The starting design is a nanobody (VHH) modelled against a DUF2922 domain-containing protein. All structures and effects on binding described here are computed predictions rather than measurements.

Target sequence: MARVLELLFLNQEGKQVSITLDDPIEPADPEAILQVMNKVIEKNVYTSSGGDFVSIKGARITERAVEVIELPAH

Starting nanobody: EVQLAESGGGLVEPGGSLRLSCAASGRTSSIYQMGWGRQAPGKQRELVATIISSGRTNYVDSVKGRFTISRDNAKNTVYLQMNSLKPEDTAVYYCNAILIDRSFTFKESWGQGTQVTVSS

Numbering runs sequentially along each chain, without an antibody scheme. The nanobody's CDR3 covers a largely hydrophobic surface: I100 lies against target I19, L21 and V36, F104 nestles among target L5, L21, P24, A28, A32, I33 and V36, and F106 rests on the target helix at V36, K39, V40 and K43. Binder R102 forms a salt bridge with target D23 and hydrogen bonds to the adjoining backbone.

In CDR1, R27, S29 and S30 hydrogen-bond to the target at T20 or D22, while Y32 meets target I19 and F53. In CDR2, I52 and S54 contact target D52, and R56 bonds to target Q12 and S49.

## Mutant 1: positions 100 and 103

Substituting I to M at position 100 and S to A at position 103 is predicted to destabilize the complex greatly. Binder I100 had sat against target I19, L21 and V36, whereas S103 only grazed target I25. Flexible methionine may fit this patch less well than branched isoleucine, but the mutant cannot be placed reliably, and neither substitution is isolated.

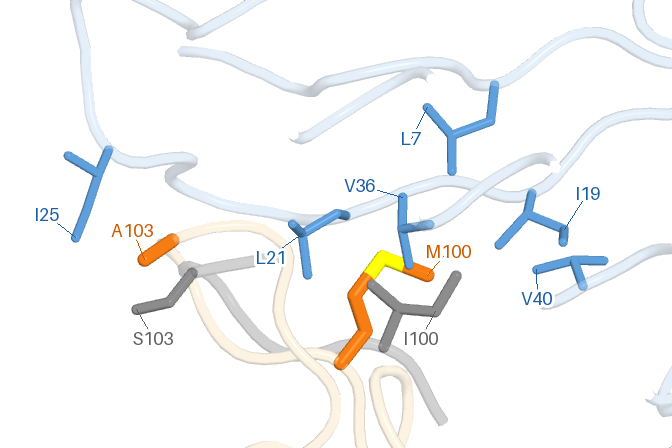
I to M at position 100 and S to A at position 103, with old side chains gray, new ones orange and target residues, including I19, L21, I25 and V36, blue. Each close-up shows one of several predicted models, with close polar atoms joined by dashes; the text counts only contacts that most of the models share.

## Mutant 2: positions 32 and 54

With Y to L at position 32 and S to R at position 54, predicted affinity is essentially unchanged. Binder L32 keeps target I19 and exchanges target F53 for V45 and Y46. Binder R54 lies against target T47 and S48, giving up serine's hydrogen bond to target D52. Gains and losses may cancel, and the starting design is retained.

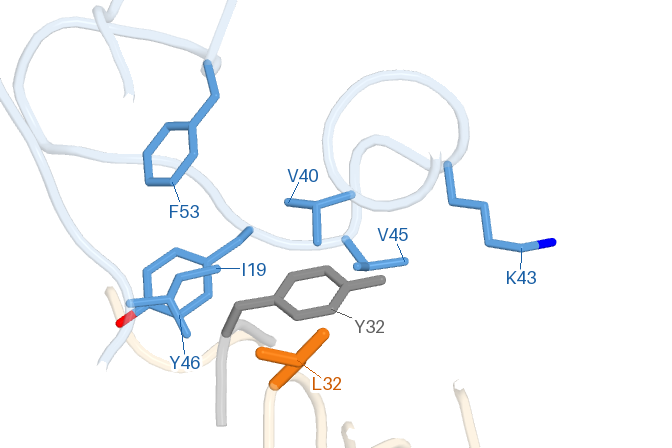
Y to L at position 32, beside target I19, V45, Y46 and F53.

## Mutant 3: positions 103 and 104

Predicted affinity decreases with S to V at position 103 and F to R at position 104. No dependable binding mode emerges. Burying a charge where binder F104 met target L5, L21 and I33 would plausibly be costly, although the valine may contribute.

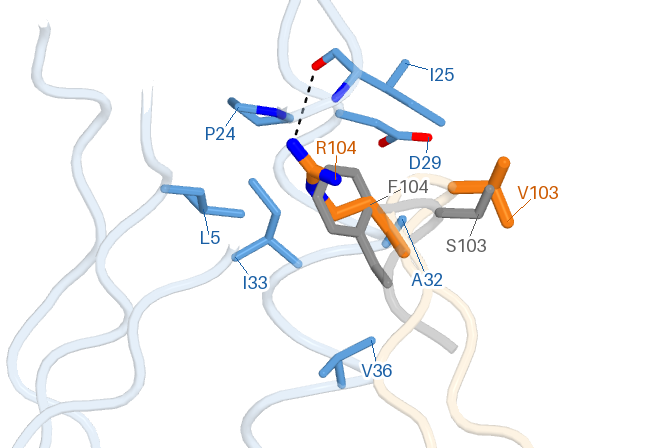
F to R at position 104 and S to V at position 103, near target L5, I25 and I33.

## Mutant 4: positions 100 and 104

Combining I to V at position 100 with F to H at position 104 sharply decreases predicted affinity. Both original side chains touched target L21 and V36. Valine is shorter and histidine more polar, so poorer hydrophobic packing is a reasonable inference, though the mutant's placement is uncertain.

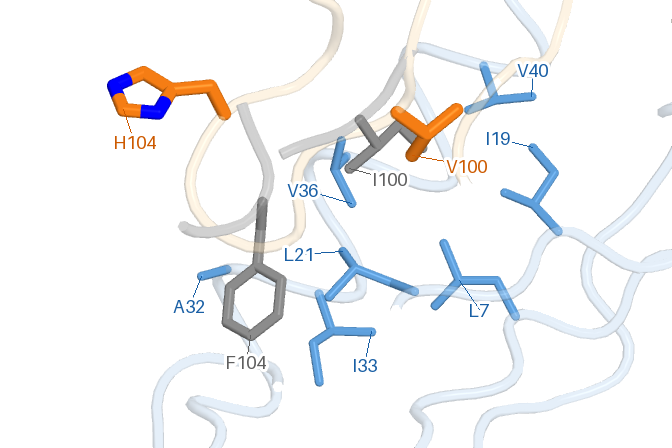
F to H at position 104 and I to V at position 100, overlaid on the earlier design's pose near target I19, L21, I33 and V36.

## Mutant 5: positions 103 and 107

Together, S to T at position 103 and K to N at position 107 are predicted to stabilize the complex greatly, and this mutant becomes the best design so far. Their own contacts do not explain the gain: threonine, like serine, only brushes target I25, and neither residue at 107 steadily touches the target.

The nanobody does shift. Binder N58 gains a hydrogen bond to target D52, F104 reaches target I25, and E108 forms a salt bridge with target K43, while binder S30 and S54 lose hydrogen bonds. The benefit may therefore be indirect.

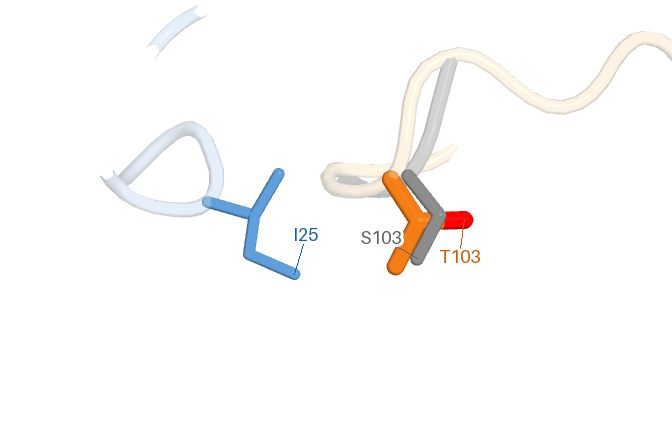
S to T at position 103, next to target I25.

## Mutant 6: positions 100 and 104

A large decrease in predicted affinity follows I to M at position 100 and F to L at position 104. The mutant has no well-defined position on the target. Both replacements are nonpolar, suggesting that the surface around target I19, L21 and I33 selects for shape as well as hydrophobicity.

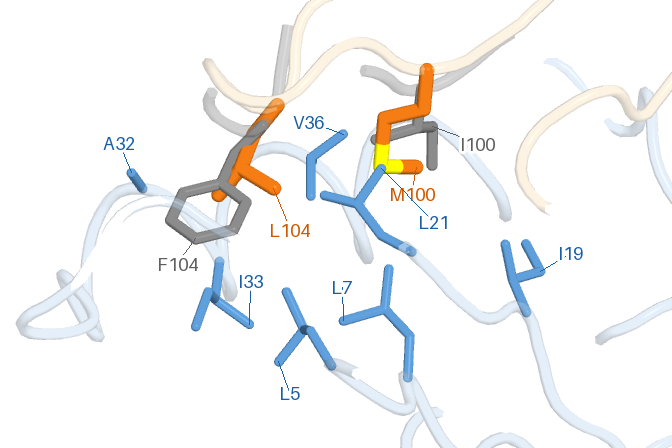
F to L at position 104 and I to M at position 100, among target L5, I19, L21 and I33.

## Mutant 7: positions 58 and 102

The pairing of N to D at position 58 and R to N at position 102 is predicted to destabilize the complex severely. Binder D58 loses the hydrogen bond to target D52, perhaps through charge repulsion. Binder N102 preserves the bonds to the target backbone at D23 and I25 but cannot form the salt bridge to D23. The nanobody also moves, drawing its Y32 away from target I19, V40 and F53.

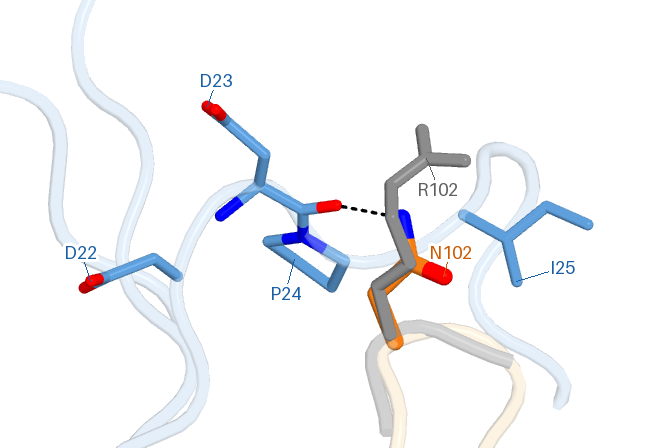
R to N at position 102, alongside target D22, D23, P24 and I25.

## Mutant 8: positions 104 and 108

With F to Y at position 104 and E to Q at position 108, predicted affinity decreases steeply. Tyrosine adds a hydrogen bond to the backbone of target I25 but loses target L21 and A28. Neutral glutamine gives up the salt bridge to target K43, and binder N58 releases target D52. The new bond apparently cannot repay these losses.

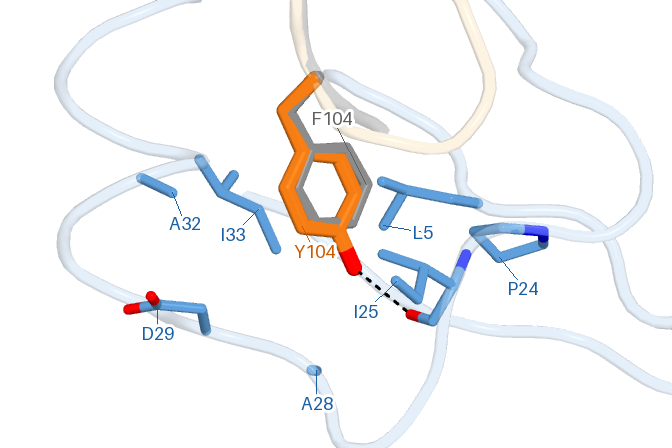
F to Y at position 104, with target L5, P24, I25, A28 and I33.

## Mutant 9: positions 58 and 106

Introducing N to Y at position 58 and F to M at position 106 leaves predicted affinity about the same, and neither is carried forward. Binder Y58 trades the hydrogen bond to target D52 for packing against target V45 and Y46. Methionine covers target K39, V40 and K43 as phenylalanine did, suggesting that this helix does not require an aromatic partner.

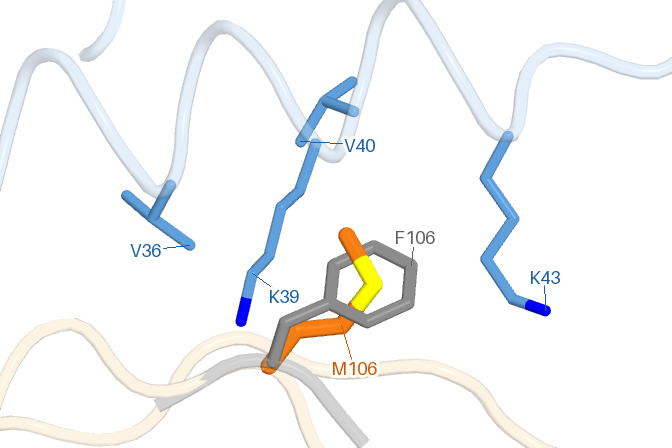
F to M at position 106, facing target V36, K39, V40 and K43.

## Mutant 10: positions 56 and 106

Predicted affinity increases with R to H at position 56 and F to L at position 106, and both join T103 and N107 in the best design so far. Binder R56 had come to form a salt bridge with target D52; histidine replaces it with a hydrogen bond. Leucine retains target K39, V40 and K43. The more compact side chains may fit more easily, but such similar contacts do not reveal which substitution matters.

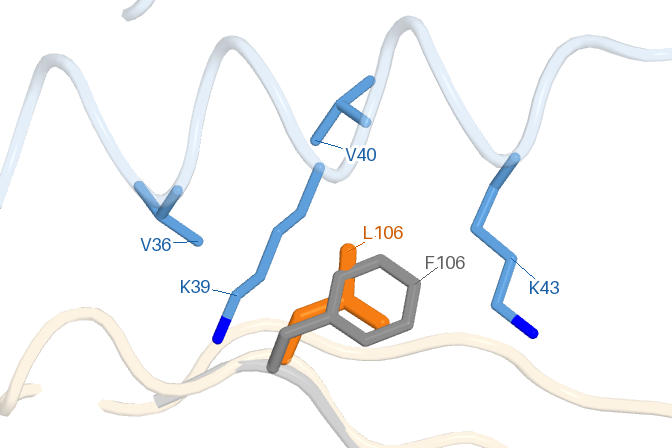
F to L at position 106, against target V36, K39, V40 and K43.

## Mutant 11: positions 101 and 106

Substituting D to Y at position 101 and L to G at position 106 is predicted to destabilize the complex greatly. No reliable arrangement is found. Glycine removes the side chain that covered target K39, V40 and K43 and may loosen CDR3, while tyrosine adds bulk where aspartate scarcely reached target L21.

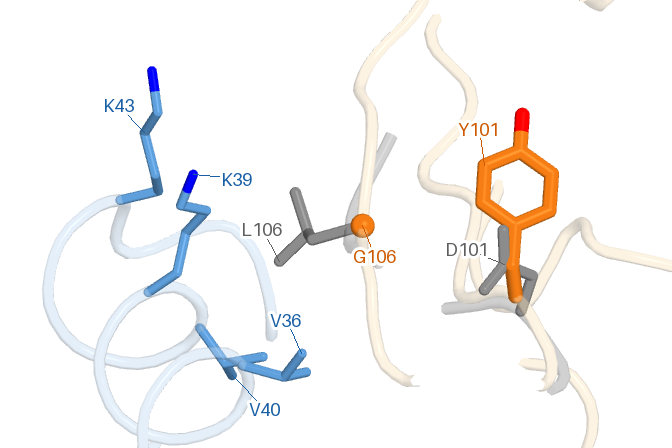
L to G at position 106 and D to Y at position 101, with target V36, K39, V40 and K43.

## Mutant 12: positions 100 and 104

The mutant carrying I to F at position 100 and F to W at position 104 shows a large decrease in predicted affinity. The original residues shared target L21 and V36, so enlarging both could crowd this surface. The mutant's orientation is too uncertain to confirm that.

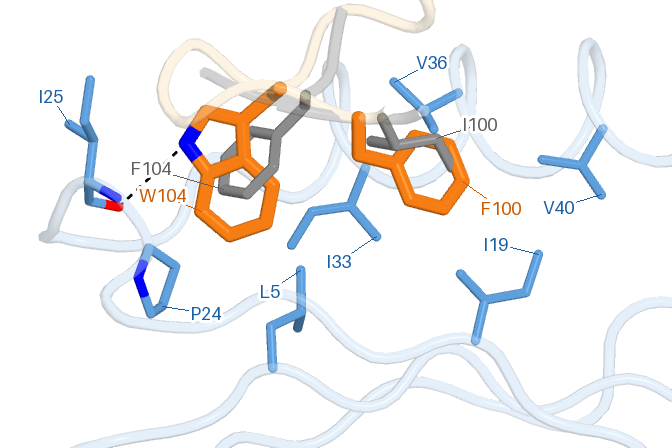
F to W at position 104 and I to F at position 100, near target L5, I19, I33 and V36.

## Mutant 13: positions 32 and 106

Together, Y to F at position 32 and L to W at position 106 are predicted to destabilize the complex. Binder F32 keeps target I19 and F53 but loses target V40. Tryptophan touches the same helix residues as leucine, yet binder F104 loses target V36 and the salt bridge from binder E108 to target K43 breaks. The bulky indole may displace its neighbours.

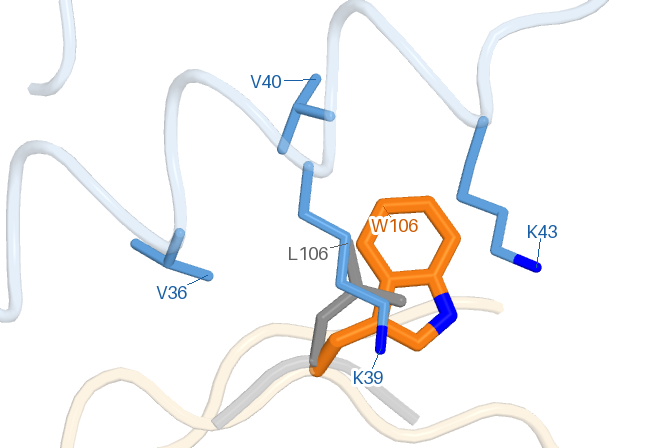
L to W at position 106, beside target V36, K39, V40 and K43.

## Mutant 14: positions 52 and 58

Predicted affinity holds steady with I to L at position 52 and N to R at position 58, so neither is kept. Leucine preserves packing against target D52 and F53. Arginine forms salt bridges with target E13 and D52 and hydrogen bonds with target Q12 and Y46. The cost of desolvating and ordering this long side chain may offset its added contacts.

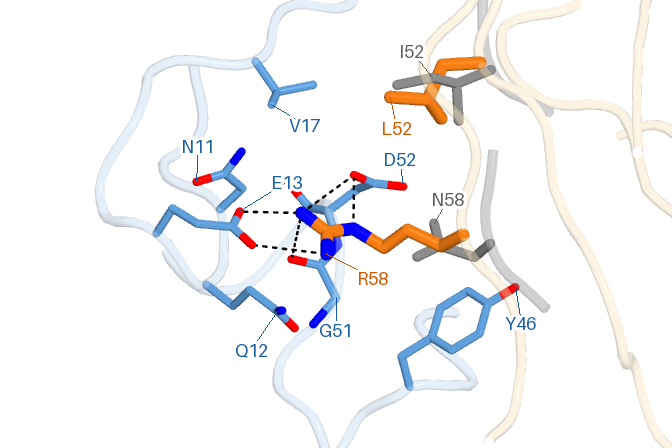
N to R at position 58 and I to L at position 52, near target Q12, E13, Y46 and D52.

## Mutant 15: positions 103 and 104

With T to D at position 103 and F to W at position 104, predicted affinity decreases. Aspartate, like threonine, only skims target I25. Tryptophan keeps target L5, L21, A32 and I33 but loses target P24, I25, A28 and V36, suggesting that the larger ring seats less well between loop and helix.

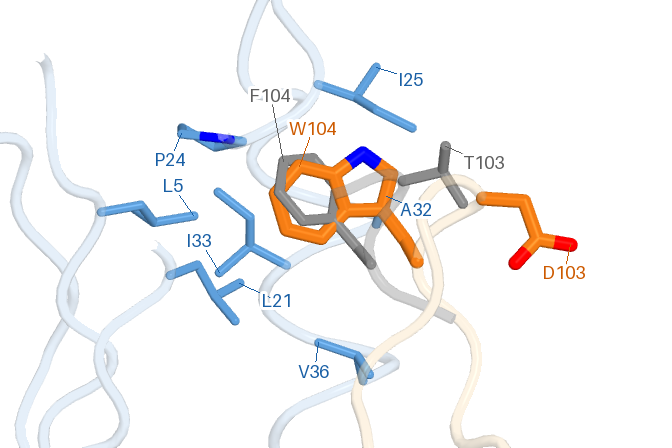
F to W at position 104 and T to D at position 103, among target L5, L21, I25 and I33.

## Mutant 16: positions 103 and 104

Combining T to G at position 103 with F to E at position 104 is predicted to destabilize the complex severely. The mutant adopts no trustworthy binding mode. A carboxylate is probably ill suited to replacing phenylalanine against target L5, L21 and I33, and glycine may make the binder loop more mobile.

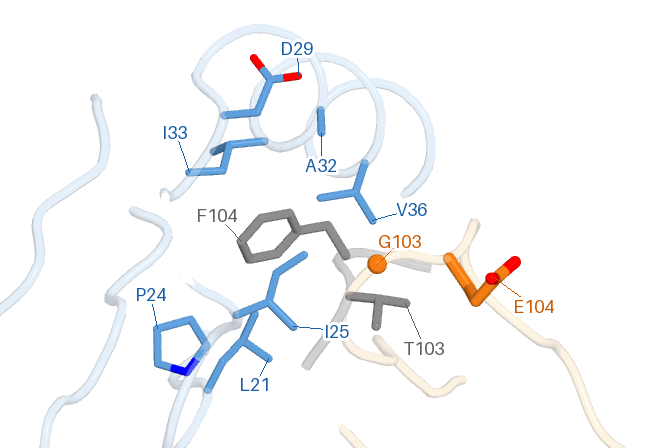
F to E at position 104 and T to G at position 103, overlaid on the earlier design's pose near target L21, I25, D29 and I33.

## Mutant 17: positions 58 and 106

Predicted affinity decreases sharply with N to V at position 58 and L to D at position 106. Valine loses asparagine's contacts with target Y46 and D52, the nanobody shifts, and its H56 no longer hydrogen-bonds to target D52. Aspartate gains a salt bridge with target K43 but abandons target V40. The charge pair seems insufficient to replace the lost packing and hydrogen bonds.

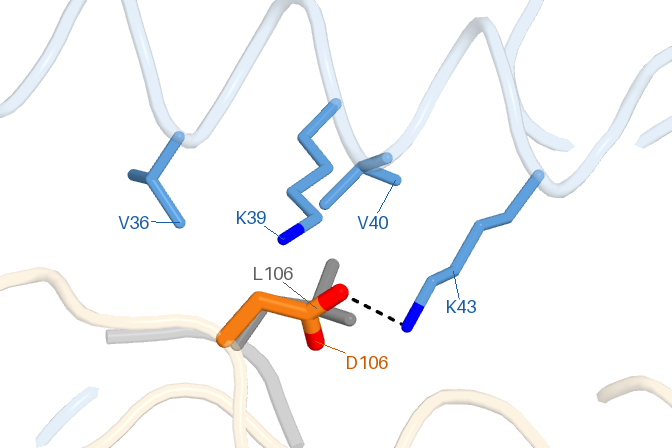
L to D at position 106, facing target V36, K39, V40 and K43.

## The final design and the target's preferences

The best design overall is mutant 10, with predicted affinity far above that of the start. It carries R to H at position 56, S to T at position 103, F to L at position 106 and K to N at position 107.

Final nanobody: EVQLAESGGGLVEPGGSLRLSCAASGRTSSIYQMGWGRQAPGKQRELVATIISSGHTNYVDSVKGRFTISRDNAKNTVYLQMNSLKPEDTAVYYCNAILIDRTFTLNESWGQGTQVTVSS

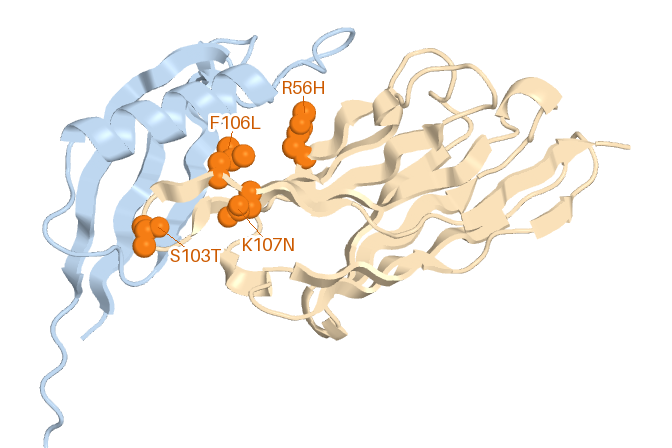
The whole final complex, with the target pale blue, the binder pale orange and side chains that differ from the start as orange spheres.

The predictions favor a hydrophobic CDR3 core, with isoleucine at 100 against target I19, L21 and V36, and phenylalanine at 104 between the target's strands, loop and helix. Every mutant altering either has lower predicted affinity, although each carries a second substitution. At binder position 106, a moderately sized nonpolar side chain suits target K39, V40 and K43: leucine, methionine and phenylalanine are accommodated, whereas glycine, aspartate and tryptophan appear only in disfavored mutants.

Around this core, the favored binder places Y32 on target I19, V40 and F53, R102 along the target backbone at D23 and I25, and acidic E108 opposite target K43. It meets target D52 with an aliphatic residue at 52 and hydrogen-bond donors at 56 and 58, with some latitude at 58. Binder T103 and N107 are favored as a pair despite making little contact.

The predictions argue against adding charge or changing size at 104, reshaping 100, placing an acid beside target D52, or giving up hydrophobic packing for an extra polar bond.